# Designing a minibinder for a cyclophilin TM1367-like protein

The target is a bacterial cyclophilin TM1367-like domain-containing protein.

Target sequence: MPTTVIIKTGALIIPAELNDSLSAKKLRTLLPLELSMSRWGDEYYGDCGIDVELSQEAREVMEVGELAVWPAGKALCIFFGPTPVSSGIEPRAVSPVNPVGKLTGHYDVMKKLGSSVHVRIEISK

Starting binder sequence: DRRDVYERRLMRLRRKLEDLMRRHNLSYRQVRILGRMGRFAHAMFEEVLRRGVSDAEFERAMSKIADYFIEMFEDRIEEWEEEDQ

Predicted complex (target, then binder):
Amino acid sequence: MPTTVIIKTGALIIPAELNDSLSAKKLRTLLPLELSMSRWGDEYYGDCGIDVELSQEAREVMEVGELAVWPAGKALCIFFGPTPVSSGIEPRAVSPVNPVGKLTGHYDVMKKLGSSVHVRIEISK
Amino acid sequence: DRRDVYERRLMRLRRKLEDLMRRHNLSYRQVRILGRMGRFAHAMFEEVLRRGVSDAEFERAMSKIADYFIEMFEDRIEEWEEEDQ
Repeated sequence: MPTTVIIKTGALIIPAELNDSLSAKKLRTLLPLELSMSRWGDEYYGDCGIDVELSQEAREVMEVGELAVWPAGKALCIFFGPTPVSSGIEPRAVSPVNPVGKLTGHYDVMKKLGSSVHVRIEISK
Repeated sequence: DRRDVYERRLMRLRRKLEDLMRRHNLSYRQVRILGRMGRFAHAMFEEVLRRGVSDAEFERAMSKIADYFIEMFEDRIEEWEEEDQ
């Protein structure tokens, strides 16, 4: 069953939806989650200590607005455009990531945020 | 040799990070933040080395990772120094 969450950073509140994957379920057990996230092109990543194996749904090419877990870094990733390893405009991870959800609100503002952000992610009612 | 490229890129990144830490008056917390960023870069290098991509793709990815993180180390230090003013 999908889980609705909100991502808070500064004054911004961005809604998102977690899917029903095992990785998403493990991420949900960590909520509420506070972490510092760093920029990687049009992606933010931050280690959150999540411990998962690569899933069957893992992909390198992502959609704009997708959330994923990168097992190699125990990291949460938020994709909103191309990364340094993209070949064009597609969001692209360095290696496959487990999709865990999507942003459901406006996320174009994320491109204007700086080299790091502090986020709080919590379940929404 | 892919392993040789990987080792040179990783060592260059580590040397740059060590140089920046020596040249700037960083707090313990700031050093740990840069170290965490370096560990992420290292994990990215490991994943590129593990993948079965073409030699051209391998070299491009290694270069992109290295250049990006060196720039990011410098940008974060500059931001912290501006905050101290």

Every structure and binding effect described here is a computed prediction, not a measurement.

1. Problem: The starting binder is the first working design. Its R76, on helix 3, only brushes target S38, S115 and S116. What is the expected binding outcome of the substitution R76Y? Solution: Binding is likely impaired. The tyrosine rests against target S115 and S116 and hydrogen-bonds to the S115 backbone, so the contacts do not explain the decline. R76 stays.

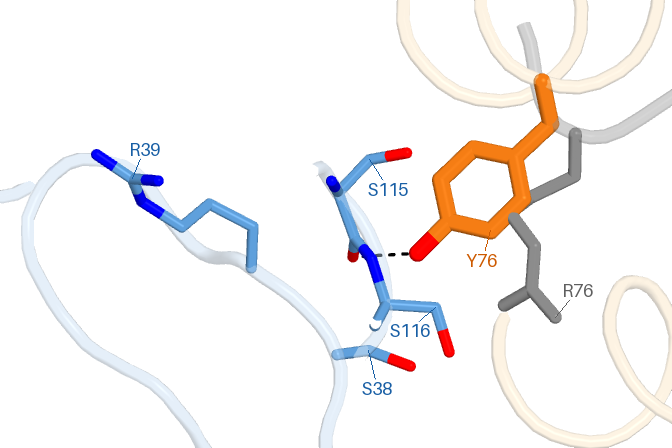
Binder R76Y near target S38, R39, S115 and S116, with the old side chain in gray, the new one in orange and target residues in blue. The close-ups each come from a single predicted structure, whose polar contacts are dashed; the text goes by what most predictions agree on, which may be fewer bonds.

2. Problem: R76F places a ring with no hydroxyl beside the same target serines. Does it give the target a stronger partner than the working design? Solution: No, a far weaker one is predicted, and the variant cannot be placed reliably on the target. Both aromatic substitutions fare worse than arginine, which suggests that this position prefers a flexible, polar side chain.

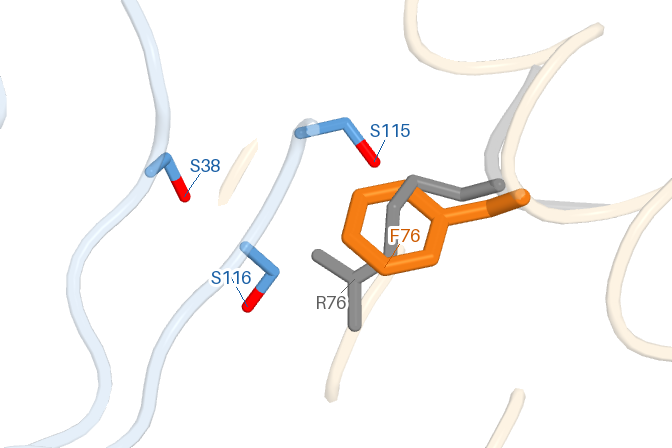
Binder R76F with target S38, S115 and S116.

3. Problem: Binder R36, on helix 2, grazes target D47, while I70, on helix 3, makes no lasting contact. Is R36K together with I70V expected to enhance or reduce affinity? Solution: It is expected to do neither. Lysine keeps the positive charge and the faint contact with target D47, and valine remains out of contact. These conservative changes probably lie too far from the core of the interface to matter, and neither is kept.

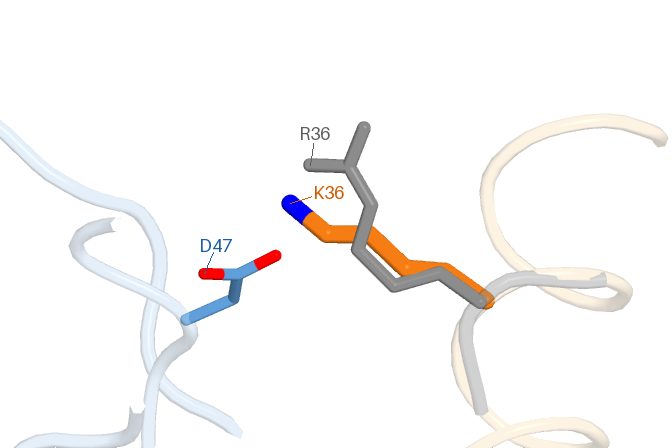
Binder R36K beside target D47.

4. Problem: Binder A61, on helix 3, only just reaches target V85. Suppose someone swaps in A61L. Would that be an upgrade for binding? Solution: Yes, a predicted upgrade. Leucine settles against target V85, and neighboring binder R60 gains a hydrogen bond to the V85 backbone, although binder F40 loses touch with target G73. The longer nonpolar side chain probably fills a gap that alanine leaves beside this target loop. A61L joins the working design.

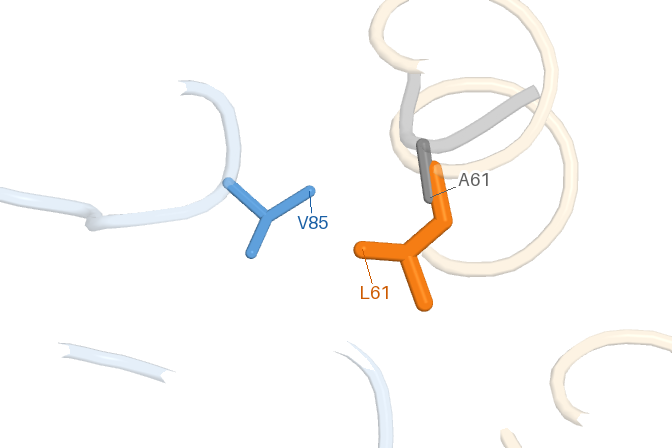
Binder A61L beside target V85.

5. Problem: Binder F69, on helix 3, lies against the rings of target W40 and Y45. Does F69M damage binding? Solution: It does; modelled binding suffers. Methionine loses target W40 and only skims Y45, and adjacent binder Y68 loses its hydrogen bonds to the backbone of target R39 and W40. A rigid ring probably fits this aromatic surface better than a flexible chain, and may also steady its neighbor. F69 stays.

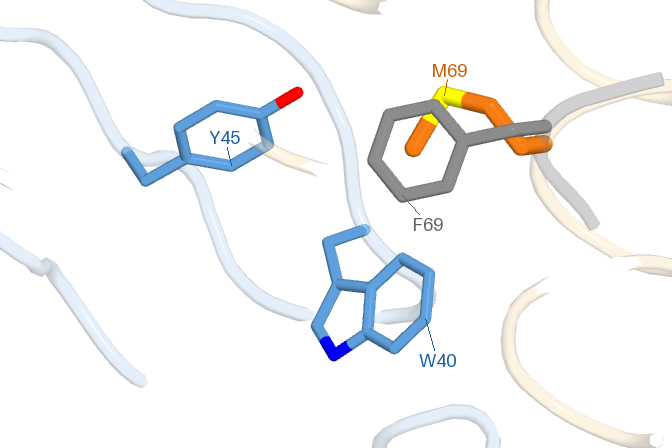
Binder F69M with target W40 and Y45.

6. Problem: Binder R36 still makes only glancing contact with target D47. Is R36K, now on its own, likely to harm binding? Solution: No, it is likely neutral. Lysine grazes target D47 just as arginine does, so either positive side chain appears adequate at this edge of the interface. The working design keeps R36.

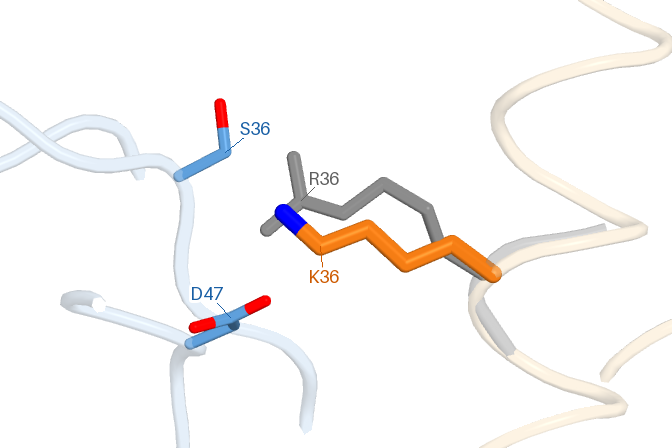
Binder R36K with target S36 and D47.

7. Problem: Binder F45 sits on helix 2 and has no consistent contact with the target. How is F45M expected to bind relative to the working design? Solution: The two are likely comparable. Methionine does not engage the target either, which probably explains the tolerance. Binder F40 loses contact with target D47, and binder I65 with target V94, at no evident cost. The substitution is not carried forward.

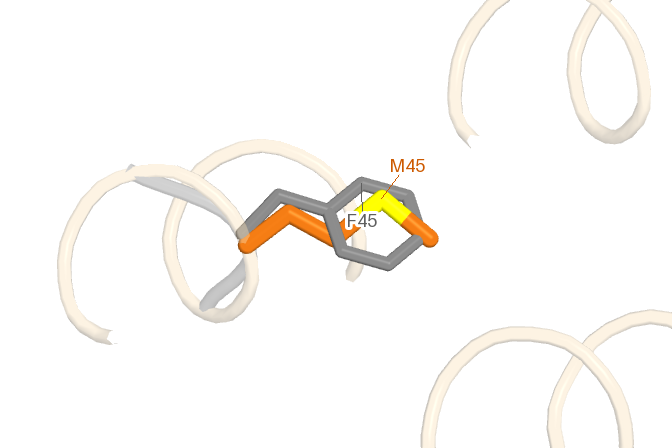
Binder F45M, with no target residue close enough to be drawn.

8. Problem: Binder E47, on helix 2, lies against target W70, A72 and S95 and hydrogen-bonds to S95. Does E47D give the target a stronger partner? Solution: No, a much weaker one is predicted. Aspartate hydrogen-bonds to target W70 and S95 and still sits against S95, but its packing with W70 and A72 is gone. Since the charge is unchanged, the reach and surface of glutamate's extra methylene probably make the difference. E47 stays.

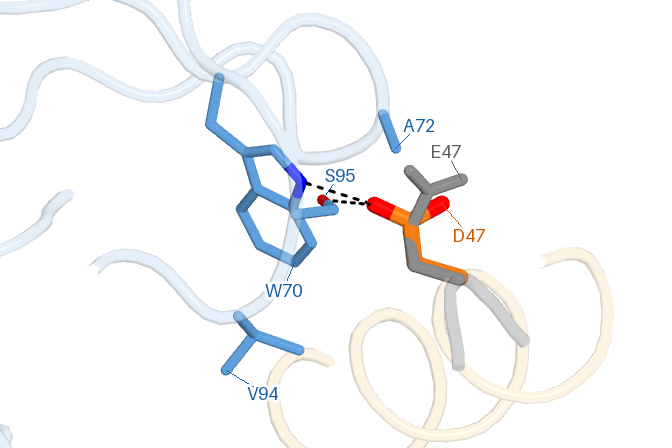
Binder E47D among target W70, A72, V94 and S95.

9. Problem: E47P replaces the same glutamate, which spans target W70, A72 and S95. Is it expected to enhance or reduce affinity? Solution: It is expected to reduce affinity sharply, and no dependable bound arrangement emerges. Proline lacks both the carboxylate and the backbone NH used in helical hydrogen bonding, so it may distort helix 2 as well as remove contacts. The variant is dropped.

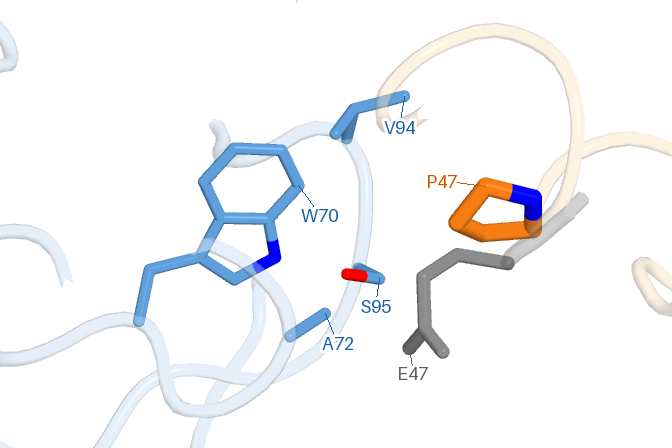
Binder E47P with target W70, A72, V94 and S95.

10. Problem: Binder R39, on helix 2, has no stable partner on the target in the working design. Would swapping in R39A be an upgrade? Solution: No, the prediction is more of a wash. Alanine is also out of contact, and binder F40 slips away from target D47. Alanine suits a helix, and the arginine apparently contributes little in this setting. The working design retains R39.

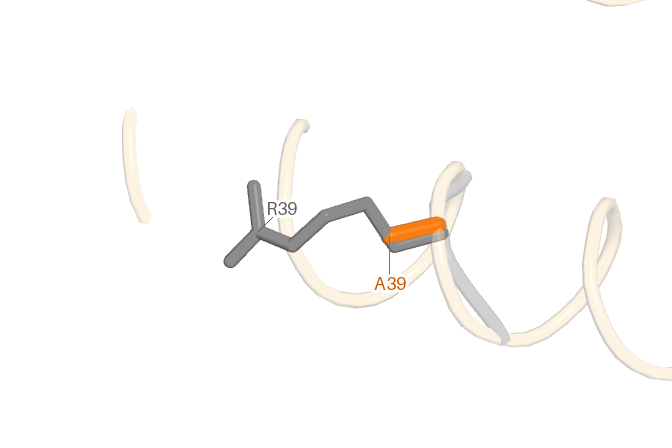
Binder R39A, with no target residue near enough to be shown.

11. Problem: Binder F40, on helix 2, nestles among target Y45, D47, W70 and A75. Does F40R damage binding? Solution: It does; binding is predicted to suffer. Arginine keeps contact with target Y45 and W70 but loses D47 and A75, and binder M44 parts from target W70. No salt bridge to D47 appears. Despite that nearby acid, this patch seems to favor a nonpolar ring, and F40 stays.

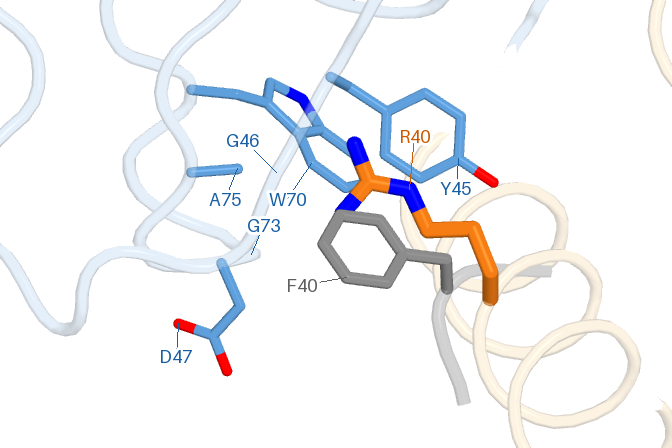
Binder F40R among target Y45, D47, W70, G73 and A75.

12. Problem: Binder M44, on helix 2, contacts target W40, W70 and V94. Is M44W likely to harm binding? Solution: Yes, it is likely very harmful. Tryptophan keeps those partners and adds target Y45, while binder F40 reaches target G73 and binder Y68 hydrogen-bonds to target Y45. However, binder R51 and I65 lose their packing against target S95 and V94, respectively, and binder R60 loses its hydrogen bond to target V85. The bulky ring may push the binder away from these loops. M44 stays.

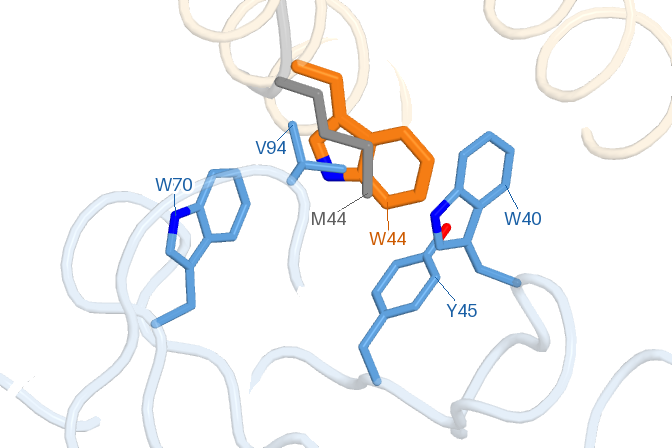
Binder M44W among target W40, Y45, W70 and V94.

13. Problem: Binder Y68, on helix 3, hydrogen-bonds to the backbone of target R39, W40 and G41 and leans on target R39, W40 and P84. What is the expected outcome of Y68F? Solution: Binding is likely to be severely impaired. Without the hydroxyl, those hydrogen bonds vanish and the ring touches only target W40. Binder F40, R51 and R60 also lose contacts with target D47, S95 and V85, respectively. Bonding to this stretch of backbone probably helps to seat the whole binder. The variant is dropped.

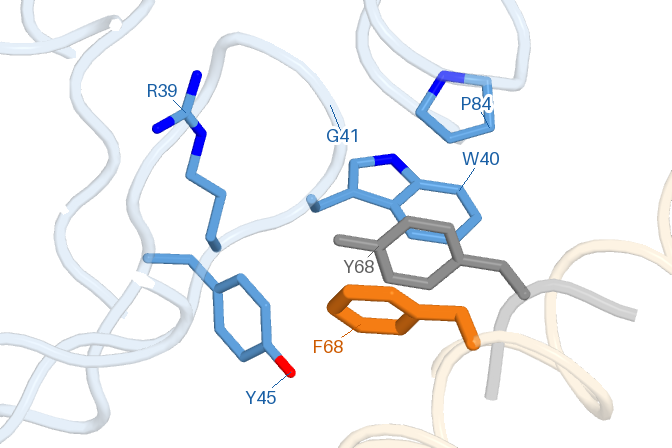
Binder Y68F with target R39, W40, G41, Y45 and P84.

14. Problem: Binder I33, on helix 2, makes no lasting contact, and binder R76 brushes target S115 and S116. Does I33Y combined with R76Y give the target a stronger partner? Solution: No, a weaker one is predicted. Y33 hydrogen-bonds to target S38, and Y76 rests on target S115 and bonds to its backbone. Binder M37 and F40 also gain contact with target S38 and G73, respectively. These gains do not explain the result. R76Y is unfavorable alone in variant 1 and may be so here, but the effect of I33Y is unknown. Neither is kept.

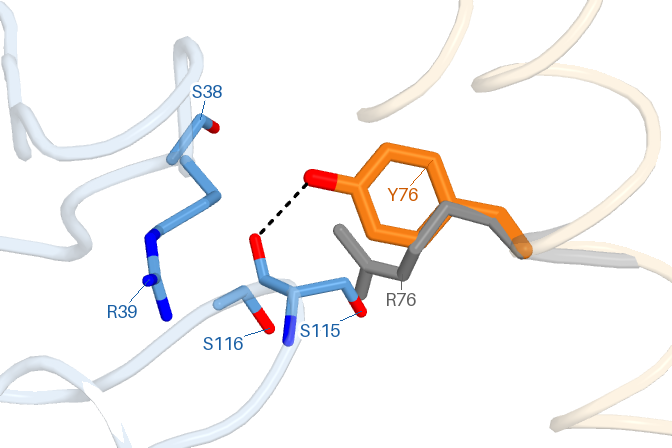
Binder R76Y near target S38, R39, S115 and S116.

15. Problem: Binder E47 engages target W70, A72 and S95. Binder R51, in a loop, forms a salt bridge with target E60, hydrogen-bonds to the target V94 backbone and lies against S95. Is E47L with R51W expected to enhance or reduce affinity? Solution: It is expected to reduce affinity greatly, and the variant has no reliable placement on the target. Replacing both charged side chains with hydrophobic ones probably dismantles this polar cluster, though their shares of the loss cannot be separated. Both are dropped.

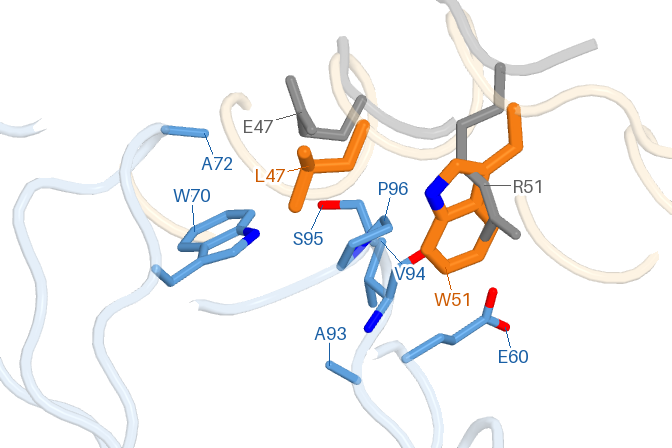
Binder E47L and R51W, laid onto the working design's pose, near target E60, W70, A72, V94 and S95.

16. Problem: On helix 3, binder R60 hydrogen-bonds to the backbone of target V85, while binder E81 has no regular partner on the target. Would swapping in R60D and E81L be an upgrade? Solution: No, a predicted downgrade. Neither new residue holds a contact with the target. Aspartate is short and cannot donate a hydrogen bond as arginine does, which plausibly explains the decline, although E81L may contribute. Neither is kept.

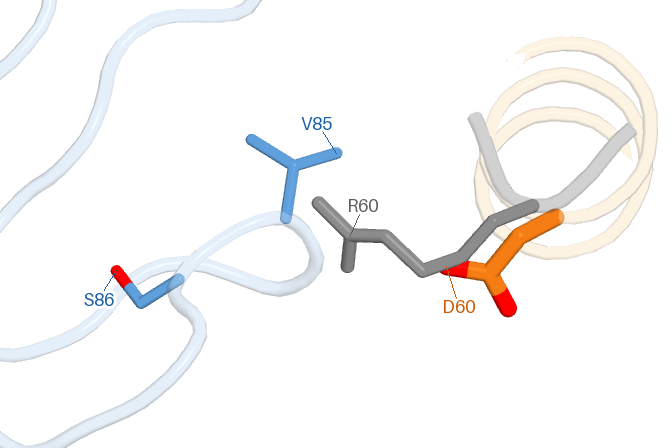
Binder R60D near target V85 and S86.

17. Problem: Binder F40 touches target Y45, D47, W70 and A75, and binder R60 bonds to target V85. Does F40W together with R60E damage binding? Solution: It does; computed binding suffers. The tryptophan adds target G46 and G73 to the old contacts, and binder M44 gains target Y45. The new glutamate, however, loses the V85 bond, binder R51 leaves target S95, and binder E79 loses its hydrogen bond to target S115. Both variants with an acid at binder position 60 fare worse, which points to R60E without clearing F40W. Both are dropped.

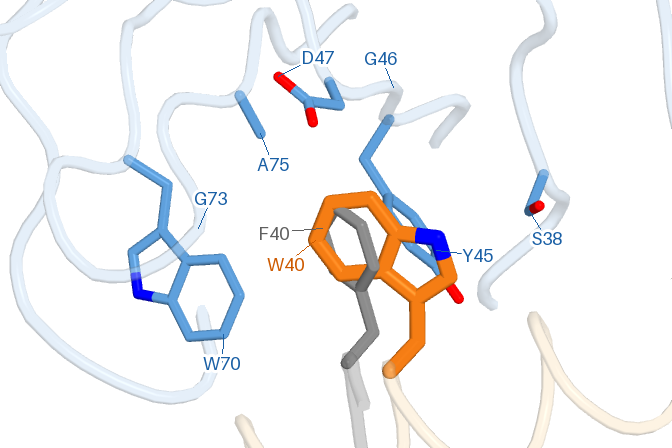
Binder F40W among target Y45, G46, D47, W70, G73 and A75.

18. Problem: Binder A43, on helix 2, touches target W70. Binder Y68 bonds to the backbone of target R39, W40 and G41 and rests against R39, W40 and P84. Is A43L with Y68W likely to harm binding? Solution: No, it is likely beneficial. Leucine keeps the contact with target W70. Tryptophan hydrogen-bonds to the target R39 backbone and covers target R39, W40, G41 and P84. Binder R39 gains a salt bridge with target D47, and binder F40 regains target G73. Unlike phenylalanine, tryptophan retains a hydrogen-bond donor, and leucine offers more nonpolar surface than alanine. Either substitution or both may account for the gain, and both join the working design.

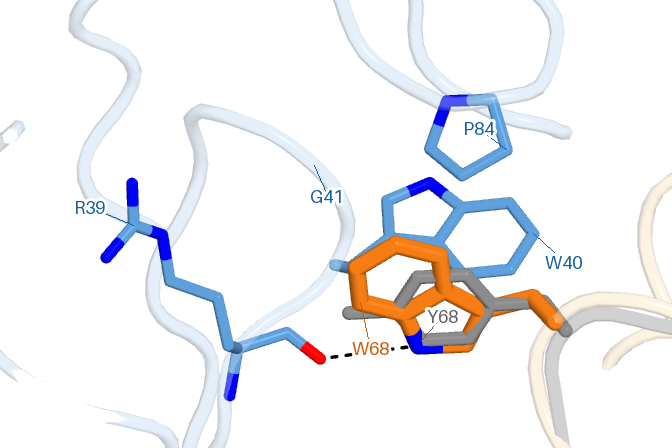
Binder Y68W with target R39, W40, G41 and P84.

19. Problem: Binder F69 now sits next to W68 and lies against target W40. What is the expected outcome of F69M in this setting? Solution: Binding is likely to be greatly impaired. Methionine loses target W40 and only grazes Y45, and the salt bridge between binder R39 and target D47 disappears. Together with variant 5, this suggests that the ring matters whether tyrosine or tryptophan is its neighbor. F69 stays.

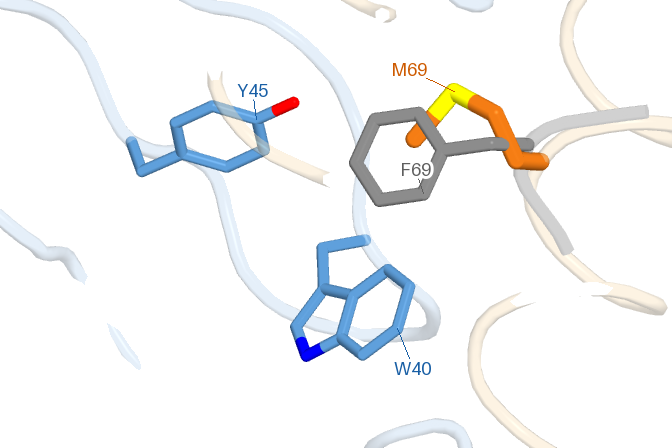
Binder F69M beside target W40 and Y45.

The best design overall is variant 18, which carries A43L, A61L and Y68W. It is predicted to bind better than the starting binder, and its interface is modelled with confidence.

Final binder sequence: DRRDVYERRLMRLRRKLEDLMRRHNLSYRQVRILGRMGRFAHLMFEEVLRRGVSDAEFERLMSKIADWFIEMFEDRIEEWEEEDQ

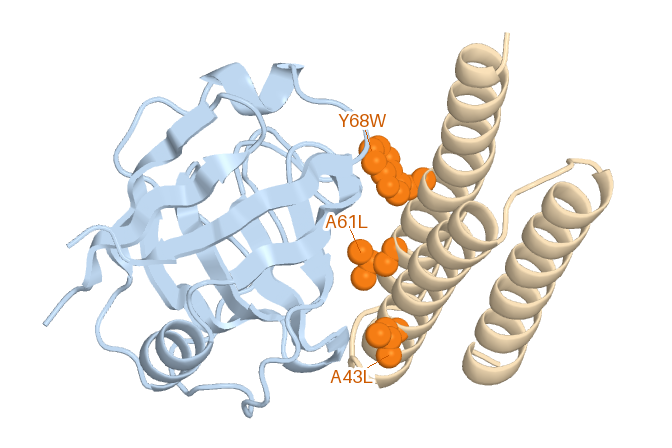
The whole final complex, with the target in pale blue, the binder in pale orange and the side chains changed by A43L, A61L and Y68W as orange spheres.

The predictions favor a binder whose helices 2 and 3 cover target W40, Y45 and W70 with well-fitted nonpolar side chains. On the binder, that means phenylalanine at 40 and 69 and a flexible methionine at 44, alongside I65. Leucine at 61 extends this surface to target V85. Binder position 68 appears to need a ring that can also donate a hydrogen bond to the target backbone around R39, and the best combination tried is tryptophan there with leucine at 43.

Around that core, the predictions favor long polar side chains. Binder E47 reaches target W70, A72 and S95, binder R51 pairs with target E60, and binder R60 bonds to the target V85 backbone, though both arginines are tested only in paired substitutions. The final model also places binder R39 at target D47, binder K64 at target P84, and binder M72 and E79 at target S115, but no variant isolates the value of these contacts. Binder positions 36, 45 and 70 tolerate the mild changes tried.

The predictions argue against shortening binder E47 or replacing it with proline, removing the donor at 68, giving up the rings at 40 or 69, and placing tryptophan at 44 or an aromatic residue at 76. Acids at binder position 60 are probably best avoided too. Extra contacts alone do not ensure better predicted binding, so a larger side chain is most promising where it fills a gap and leaves the surrounding polar anchors in place.